Side-chain swaps in a minibinder against a DUF1269 domain-containing protein

The target is a DUF1269 domain-containing protein from Actinomycetota.

Target sequence: METGPVDLLIVEFPGNNFRGEIAPALRELVVDGIVRVLDLLFVYKDENGEVGSVELAGLGPDLQPAFADLDGQLGGGLLDAEDVAQVGAALDNNSSAALIVWENTWAERFVTAMRRADARVVDQVRIPAETVSKALESYQQQAG

Starting binder sequence: GKYTPEELEQKAEEAQDEYEKEVKEIKEDGDLSDDEKREKRREALANLAMALAFFIALFLRMAQ

This is the structural model for those sequences.
Amino acid sequence: METGPVDLLIVEFPGNNFRGEIAPALRELVVDGIVRVLDLLFVYKDENGEVGSVELAGLGPDLQPAFADLDGQLGGGLLDAEDVAQVGAALDNNSSAALIVWENTWAERFVTAMRRADARVVDQVRIPAETVSKALESYQQQAG
Amino acid sequence: GKYTPEELEQKAEEAQDEYEKEVKEIKEDGDLSDDEKREKRREALANLAMALAFFIALFLRMAQ
Repeated sequence: METGPVDLLIVEFPGNNFRGEIAPALRELVVDGIVRVLDLLFVYKDENGEVGSVELAGLGPDLQPAFADLDGQLGGGLLDAEDVAQVGAALDNNSSAALIVWENTWAERFVTAMRRADARVVDQVRIPAETVSKALESYQQQAG
Repeated sequence: GKYTPEELEQKAEEAQDEYEKEVKEIKEDGDLSDDEKREKRREALANLAMALAFFIALFLRMAQ
């Protein structure tokens, strides 16, 4: 089974409010085999702008993801501190961000089939949903 | 294991509830200085973040 493409998501939680749809939605994606989470980092900022973080490595070896080599390739505390500083600088006060690294496991069967056919992905582009929506609205107005 | 995915989601909601309760109690505590209130709220936020990271990591270990 080939590895699907990997994404880094930065999810912001205004007001340090983690309630609601995010945890159920992540659960559904993981349980349905659509993604596999490889790493997780929380960056939190208090109301005075002071930043802290929580890393999977700090939660103990039994909870570290299967792809710990990706974290090791990012290096030691200096690389982790730089990542926290960059995300923290972008956060509003009294806000947090989750950095989620995941594999798109839904693509594994397609990537495997391409490999069997001796095919390769030459290019991959992600188009923002808003851009797609605007293009569809424009087309419908013309056709309409 | 000891938790279902739904129980882990419930634990995350409980952590948020506890955080909000703690922040309210700190805000209403007339015996604390402004600096003490700030430090205690910062500690409460750190505890919330740690709890959420822990429950998510435990869920991921179970589900993956």

Every structure here is computed, and every statement about binding is a prediction from a modeled interface, not a measurement.

Mutant 1. Tyr19 to Lys, in the binder's first helix, seems to diminish predicted affinity sharply. The tyrosine only grazes target Asn16 and Asn94, yet with lysine the complex cannot be modeled reliably. Such faint contacts do not explain so large a loss. The starting binder remains the working design.

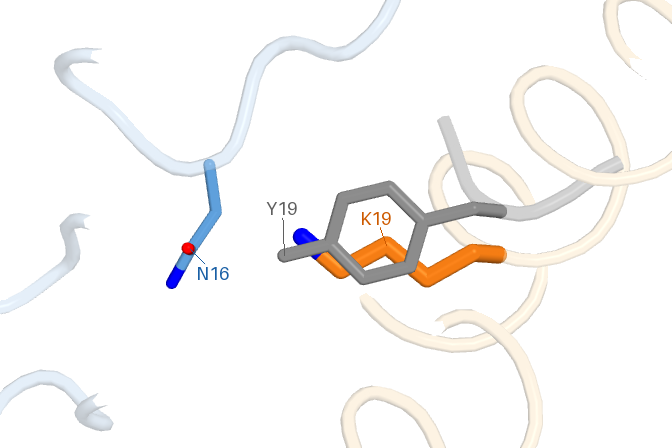
Tyr19 to Lys beside target Asn16, with the old side chain gray, the new one orange and target residues blue, as in all close-ups. Throughout, dashed lines are the polar contacts of just the one model drawn; the text follows the consensus of the predictions, so the two can differ.

Mutant 2. Leu48 to Gln, in the second helix, leaves the design a weaker binder by prediction. Both side chains rest against target Phe18, but a polar amide is probably a poorer partner for that ring. Binder Gln16 also loses its hydrogen bond to the backbone of target Asn16, and binder Arg61 lets go of target Asp62. Leu48 stays.

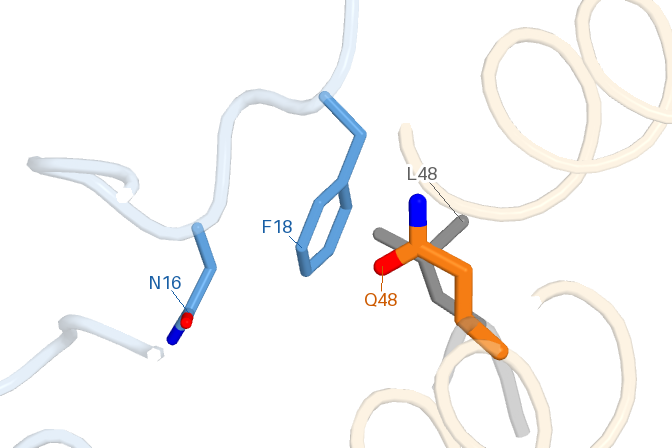
Leu48 to Gln, with target Asn16 and Phe18.

Mutant 3. Where Gln64 to Arg is made, at the binder's C-terminal tail, computed affinity slips. The glutamine lies against target Val30, Arg36 and Val37 and hydrogen-bonds to the Val37 backbone. Arginine trades all this for a salt bridge to target Asp69. The ion pair apparently does not repay the lost fit, even with binder Leu60 now touching target Val30. The swap is dropped.

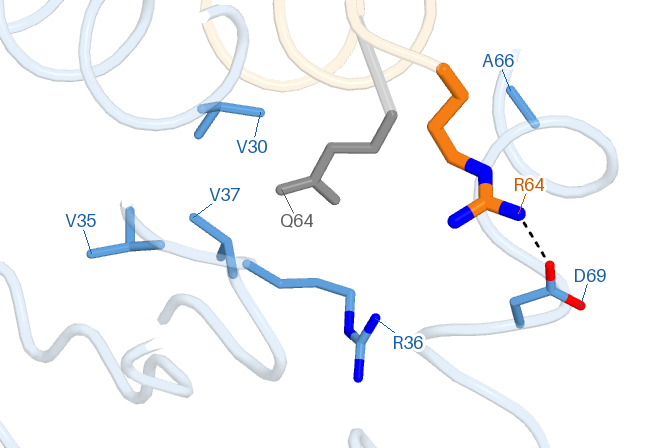
Gln64 to Arg, with target Val30, Arg36, Val37 and Asp69.

Mutant 4. Glu9 to Tyr with Ala57 to Glu renders the binder far less potent at binding the target in the model. Glu9, in the first helix, had touched target Pro24, and Ala57, in the second, target Leu63. No dependable arrangement emerges for the mutant. A carboxylate pressed against leucine is a plausible cause, but the swaps cannot be separated, and neither is kept.

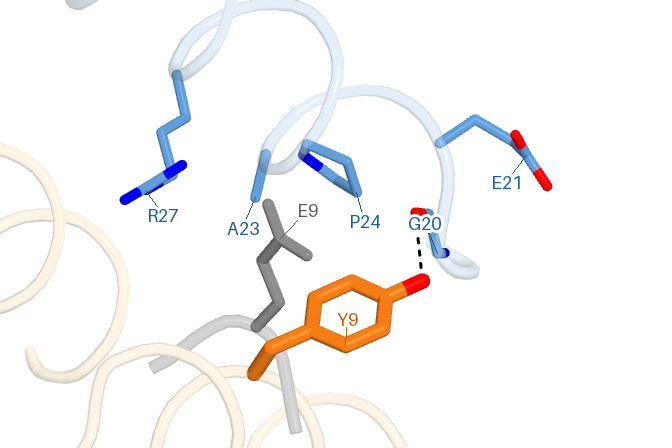
Glu9 to Tyr, with target Ala23, Pro24 and Arg27.

Mutant 5. Our calculations indicate that Leu45 to Gln with Ala53 to Leu, both in the second helix, favors complex formation. Leu45 had leaned on target Asn16, Tyr44 and Asp46. Glutamine stays against the first two and hydrogen-bonds to Asn16 and the backbones of target Lys45 and Ser95, which suggests it suits this polar edge. Ala53 had reached target Phe42 and Val54; leucine extends to Leu40, Glu55 and Leu56, apparently filling a largely hydrophobic space. Binder Tyr19 gains a hydrogen bond to target Asn16, while binder Arg61 leaves target Asp62. Neither swap can take sole credit, and the pair becomes the working design.

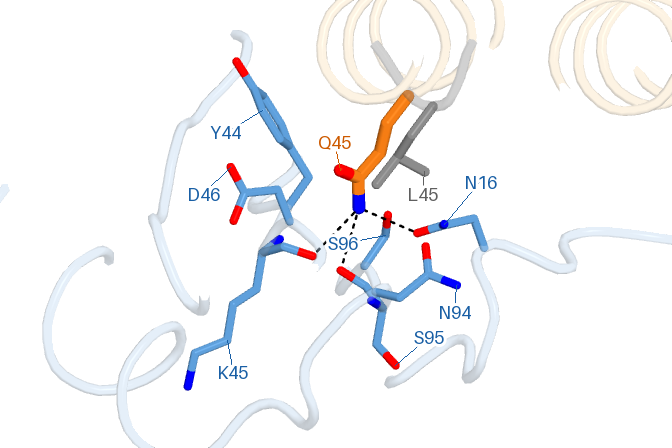
Leu45 to Gln, with target Asn16, Tyr44, Lys45 and Ser95.

Mutant 6. For Glu20 to Gly with Gln45 to Glu, predicted binding deteriorates greatly relative to the working design. The model finds no trustworthy complex. Glycine removes the first helix's Glu20 salt bridge to target Arg19 and may loosen that helix. Glutamate at 45 cannot donate hydrogen bonds as the amide does, and brings negative charge near target Asp46. Either could be responsible, and both are discarded.

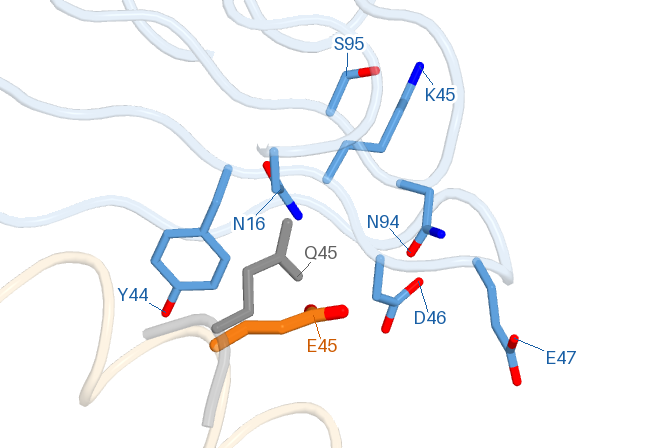
Gln45 to Glu, with target Asn16, Lys45, Asp46 and Ser95.

Mutant 7. Ala49 to Ile, in the second helix, seems to cut predicted affinity severely. In the working design the alanine's methyl group sits against target Phe42; with isoleucine, the binder's placement becomes uncertain. There is probably no room here for a bulky, branched side chain, so Ala49 stays.

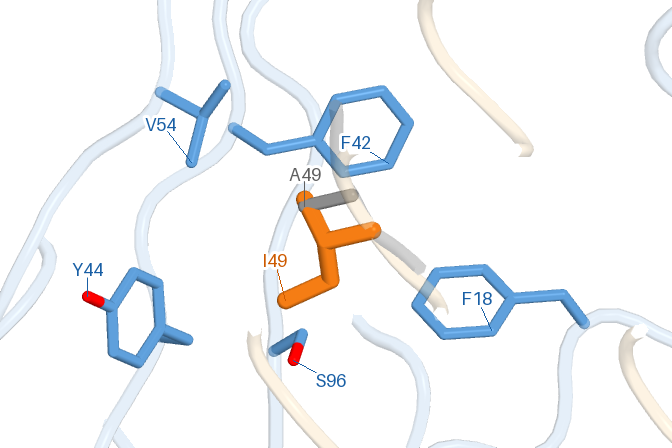
Ala49 to Ile, with target Phe18, Phe42 and Tyr44.

Mutant 8. Leu60 to Met with Arg61 to Lys, late in the second helix, leaves a much weaker binder by calculation. Leu60 had nestled against target Val30 and Val37. Arg61 had formed a salt bridge with target Asp69, hydrogen-bonded to the Ala66 backbone and touched Leu70. No credible complex remains. Both swaps preserve general chemistry, so shape or hydrogen-bond geometry may matter, though which position is at fault is unresolved. Neither is kept.

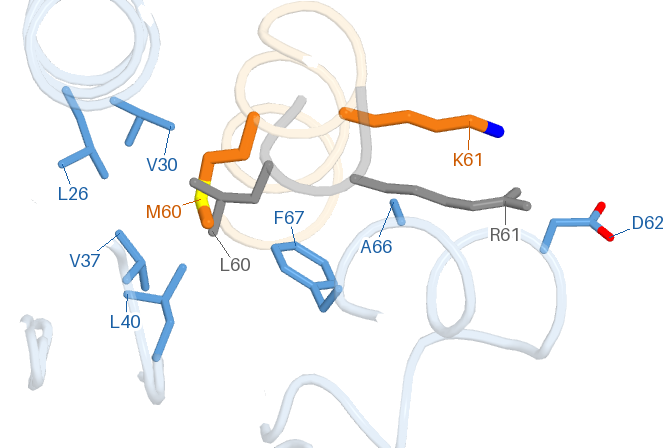
Leu60 to Met and Arg61 to Lys, with target Val30, Val37, Ala66 and Phe67.

Mutant 9. Where Gln45 to Asn and Leu60 to Trp are made together, predicted affinity plunges. The model cannot settle on a bound arrangement. The shorter amide may fall short of target Asn16, Lys45 and Ser95, while tryptophan may crowd target Val30 and Val37. The two effects are confounded, and the working design stands.

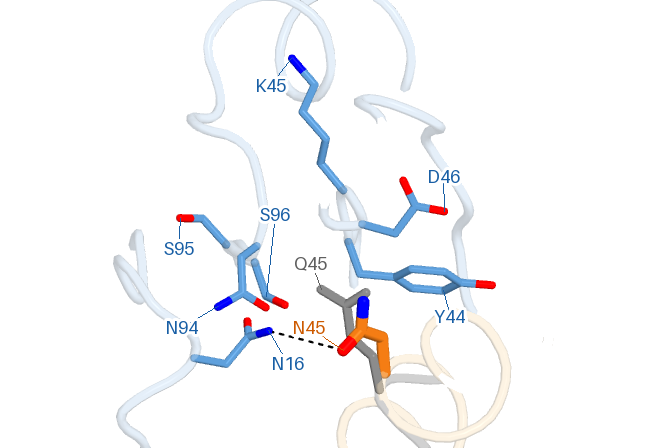
Gln45 to Asn, with target Asn16, Tyr44, Lys45 and Ser95.

Mutant 10. Pro5 to Arg with Ala46 to Ile renders the binder much less potent at binding, as computed. Pro5, early in the first helix, had met target Arg27, and Ala46, in the second, target Tyr44. The mutant has no reliable docking position. Repulsion between arginines or crowding at the tyrosine could each account for this. Both swaps are set aside.

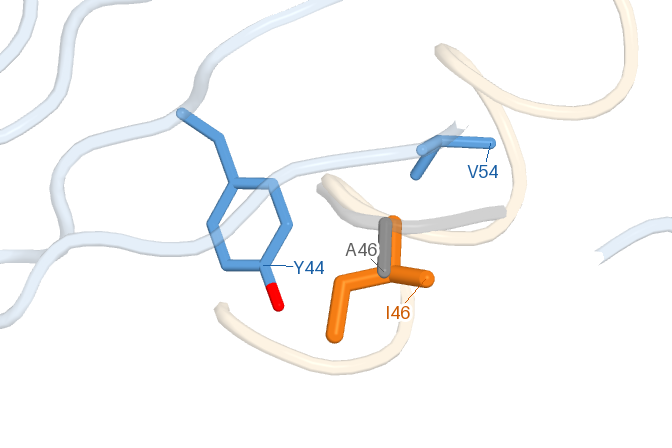
Ala46 to Ile, with target Tyr44 and Val54.

Mutant 11. Our calculations indicate that Leu60 to Phe strongly disfavors complex formation. Leucine's fit against target Val30 and Val37 gives way to a complex too uncertain to interpret. This swap isolates position 60 and suggests a site particular about shape, beyond simple hydrophobicity, consistent with the mutants carrying methionine and tryptophan. Leu60 stays.

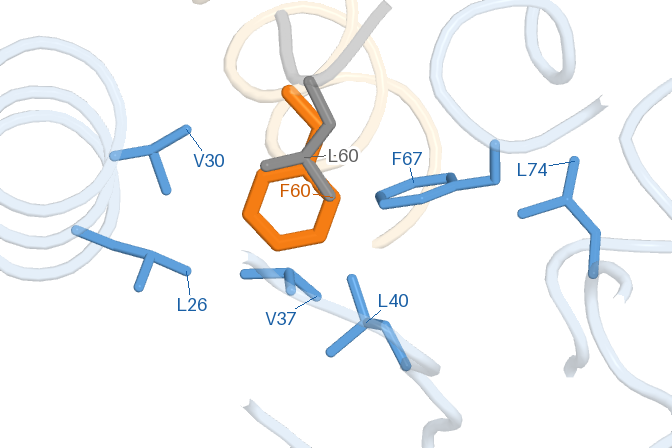
Leu60 to Phe, with target Leu26, Val30, Val37 and Leu40.

Mutant 12. With Leu53 to Ala and Phe54 to Leu, both in the second helix, modeled binding deteriorates. Alanine keeps only target Phe42 from leucine's broad patch. Phe54 had pressed against target Leu63 and Phe67, whereas leucine merely brushes these and target Leu59 and Leu70. Binder Ala49, Ala57 and Arg61 also lose contacts. An underfilled hydrophobic interface is the likely reason, though each swap's share is unknown. Neither is carried forward.

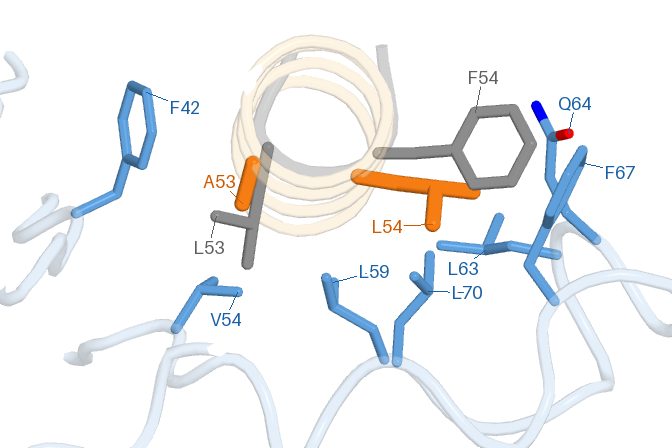
Leu53 to Ala and Phe54 to Leu, with target Phe42, Val54, Leu63 and Phe67.

Mutant 13. Glu20 to Trp with Phe54 to Ile seems to lower predicted affinity drastically. No convincing complex forms in the model. Tryptophan cannot replace the salt bridge to target Arg19, and isoleucine may cover target Leu63 and Phe67 less well than a ring does. This fits the earlier mutants at both positions, but neither position is ever changed alone. Both swaps are dropped.

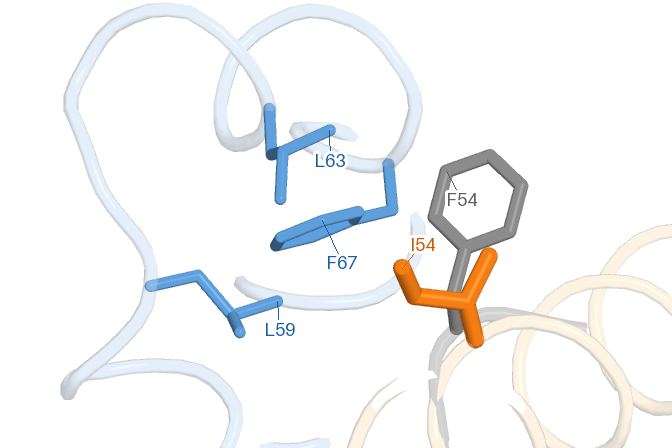
Phe54 to Ile, with target Leu59, Leu63 and Phe67.

Mutant 14. Ile56 to Phe, in the second helix, leaves the design about as good a binder by prediction. The ring keeps isoleucine's contact with target Leu40 and adds Leu26. Elsewhere, binder Glu9 and Arg61 gain contacts, but binder Met50 loses target Leu59, and binder Phe54 and Leu58 lose target Phe67. The gains and losses may cancel. Ile56 stays.

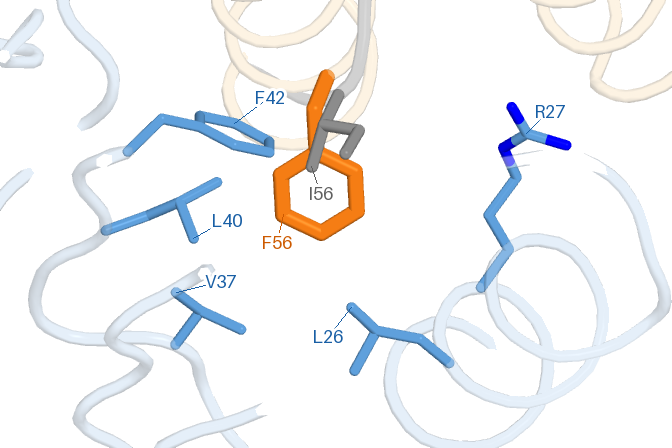
Ile56 to Phe, with target Leu26 and Leu40.

Mutant 15. Where Glu13 to Asp is made, in the first helix, computed affinity is roughly preserved. Glutamate had formed a salt bridge with target Arg19 and a hydrogen bond to the Gly20 backbone; the shorter aspartate hardly reaches Arg19. Binder Asp17 and Glu20 also face that arginine, which may make Glu13 dispensable. With no gain, the working design is unchanged.

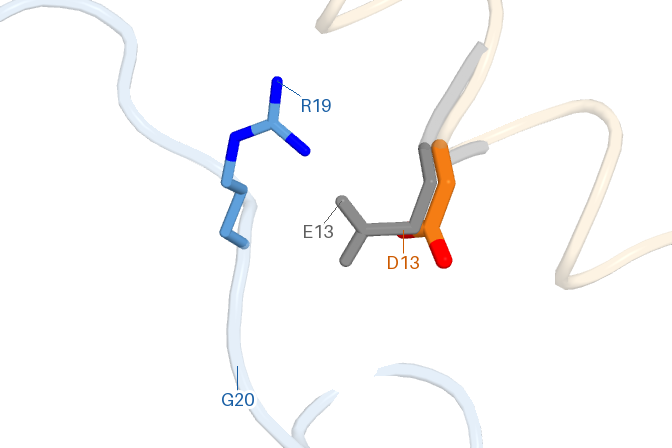
Glu13 to Asp, with target Arg19 and Gly20.

Mutant 16. Phe59 to Leu, late in the second helix, renders the binder more potent at binding in the model. The ring had lain against target Arg27, Val30 and Val31; leucine keeps Arg27 and meets Ala23 instead of the valines. Binder Leu60 gains target Leu26 and binder Ala63 gains target Val30, although binder Ala49 loses target Phe42. The smaller side chain may let this end seat more closely against the target's helix. The swap is kept.

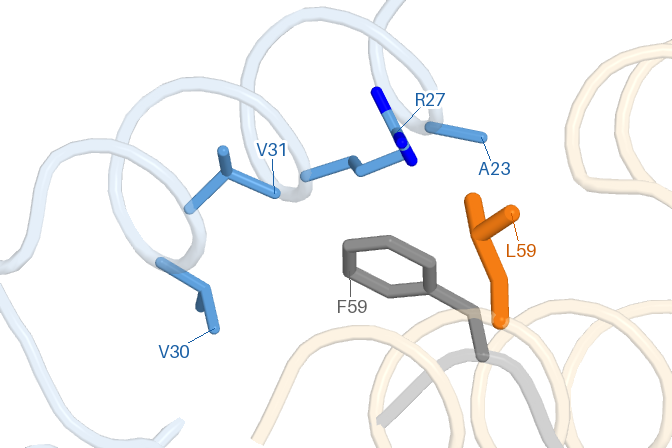
Phe59 to Leu, with target Ala23, Arg27, Val30 and Val31.

Mutant 16 is the best design overall, carrying Leu45 to Gln, Ala53 to Leu and Phe59 to Leu. Its interface is modeled with confidence, and it is predicted to bind far better than the start.

Final binder sequence: GKYTPEELEQKAEEAQDEYEKEVKEIKEDGDLSDDEKREKRREAQANLAMALLFFIALLLRMAQ

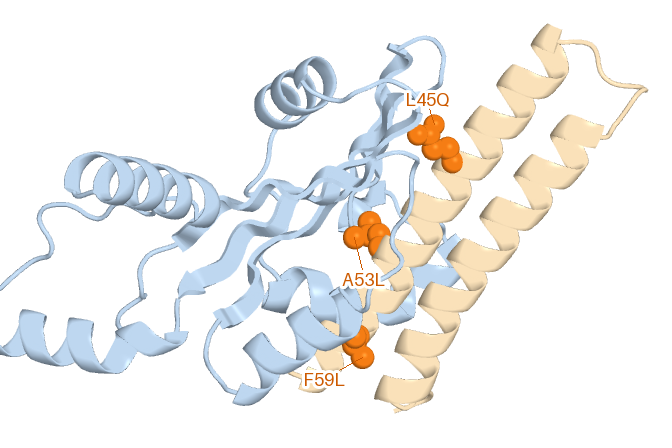
The final complex, with the target pale blue, the binder pale orange and side chains that differ from the start as orange spheres.

The predictions favor a closely fitted hydrophobic face on the binder's second helix. Leu48 and Leu52 cover target Phe18, Leu53 spans the strands around target Leu40, Phe42 and Val54, and Phe54 meets target Leu63 and Phe67. Leucine is preferred over phenylalanine at both 59 and 60, against the target helix bearing Ala23, Leu26 and Arg27, while 56 accepts isoleucine or phenylalanine.

Around that face, the models favor polar partners: binder Gln45 for target Asn16 and nearby backbone, Gln64 for the target Val37 backbone, acidic first-helix residues for target Arg19, and Arg41, Arg42 and Arg61 for target Glu47, Asp46 and Asp69. Support for binder positions 20, 45, 53, 54 and 61 comes only from paired swaps, and several other contacts are untested.

The predictions argue against bulk at binder position 49, a polar amide at 48, lysine in place of Tyr19, and trading the fit of Gln64 for a salt bridge. More tentatively, they favor keeping 46 and 57 small and uncharged.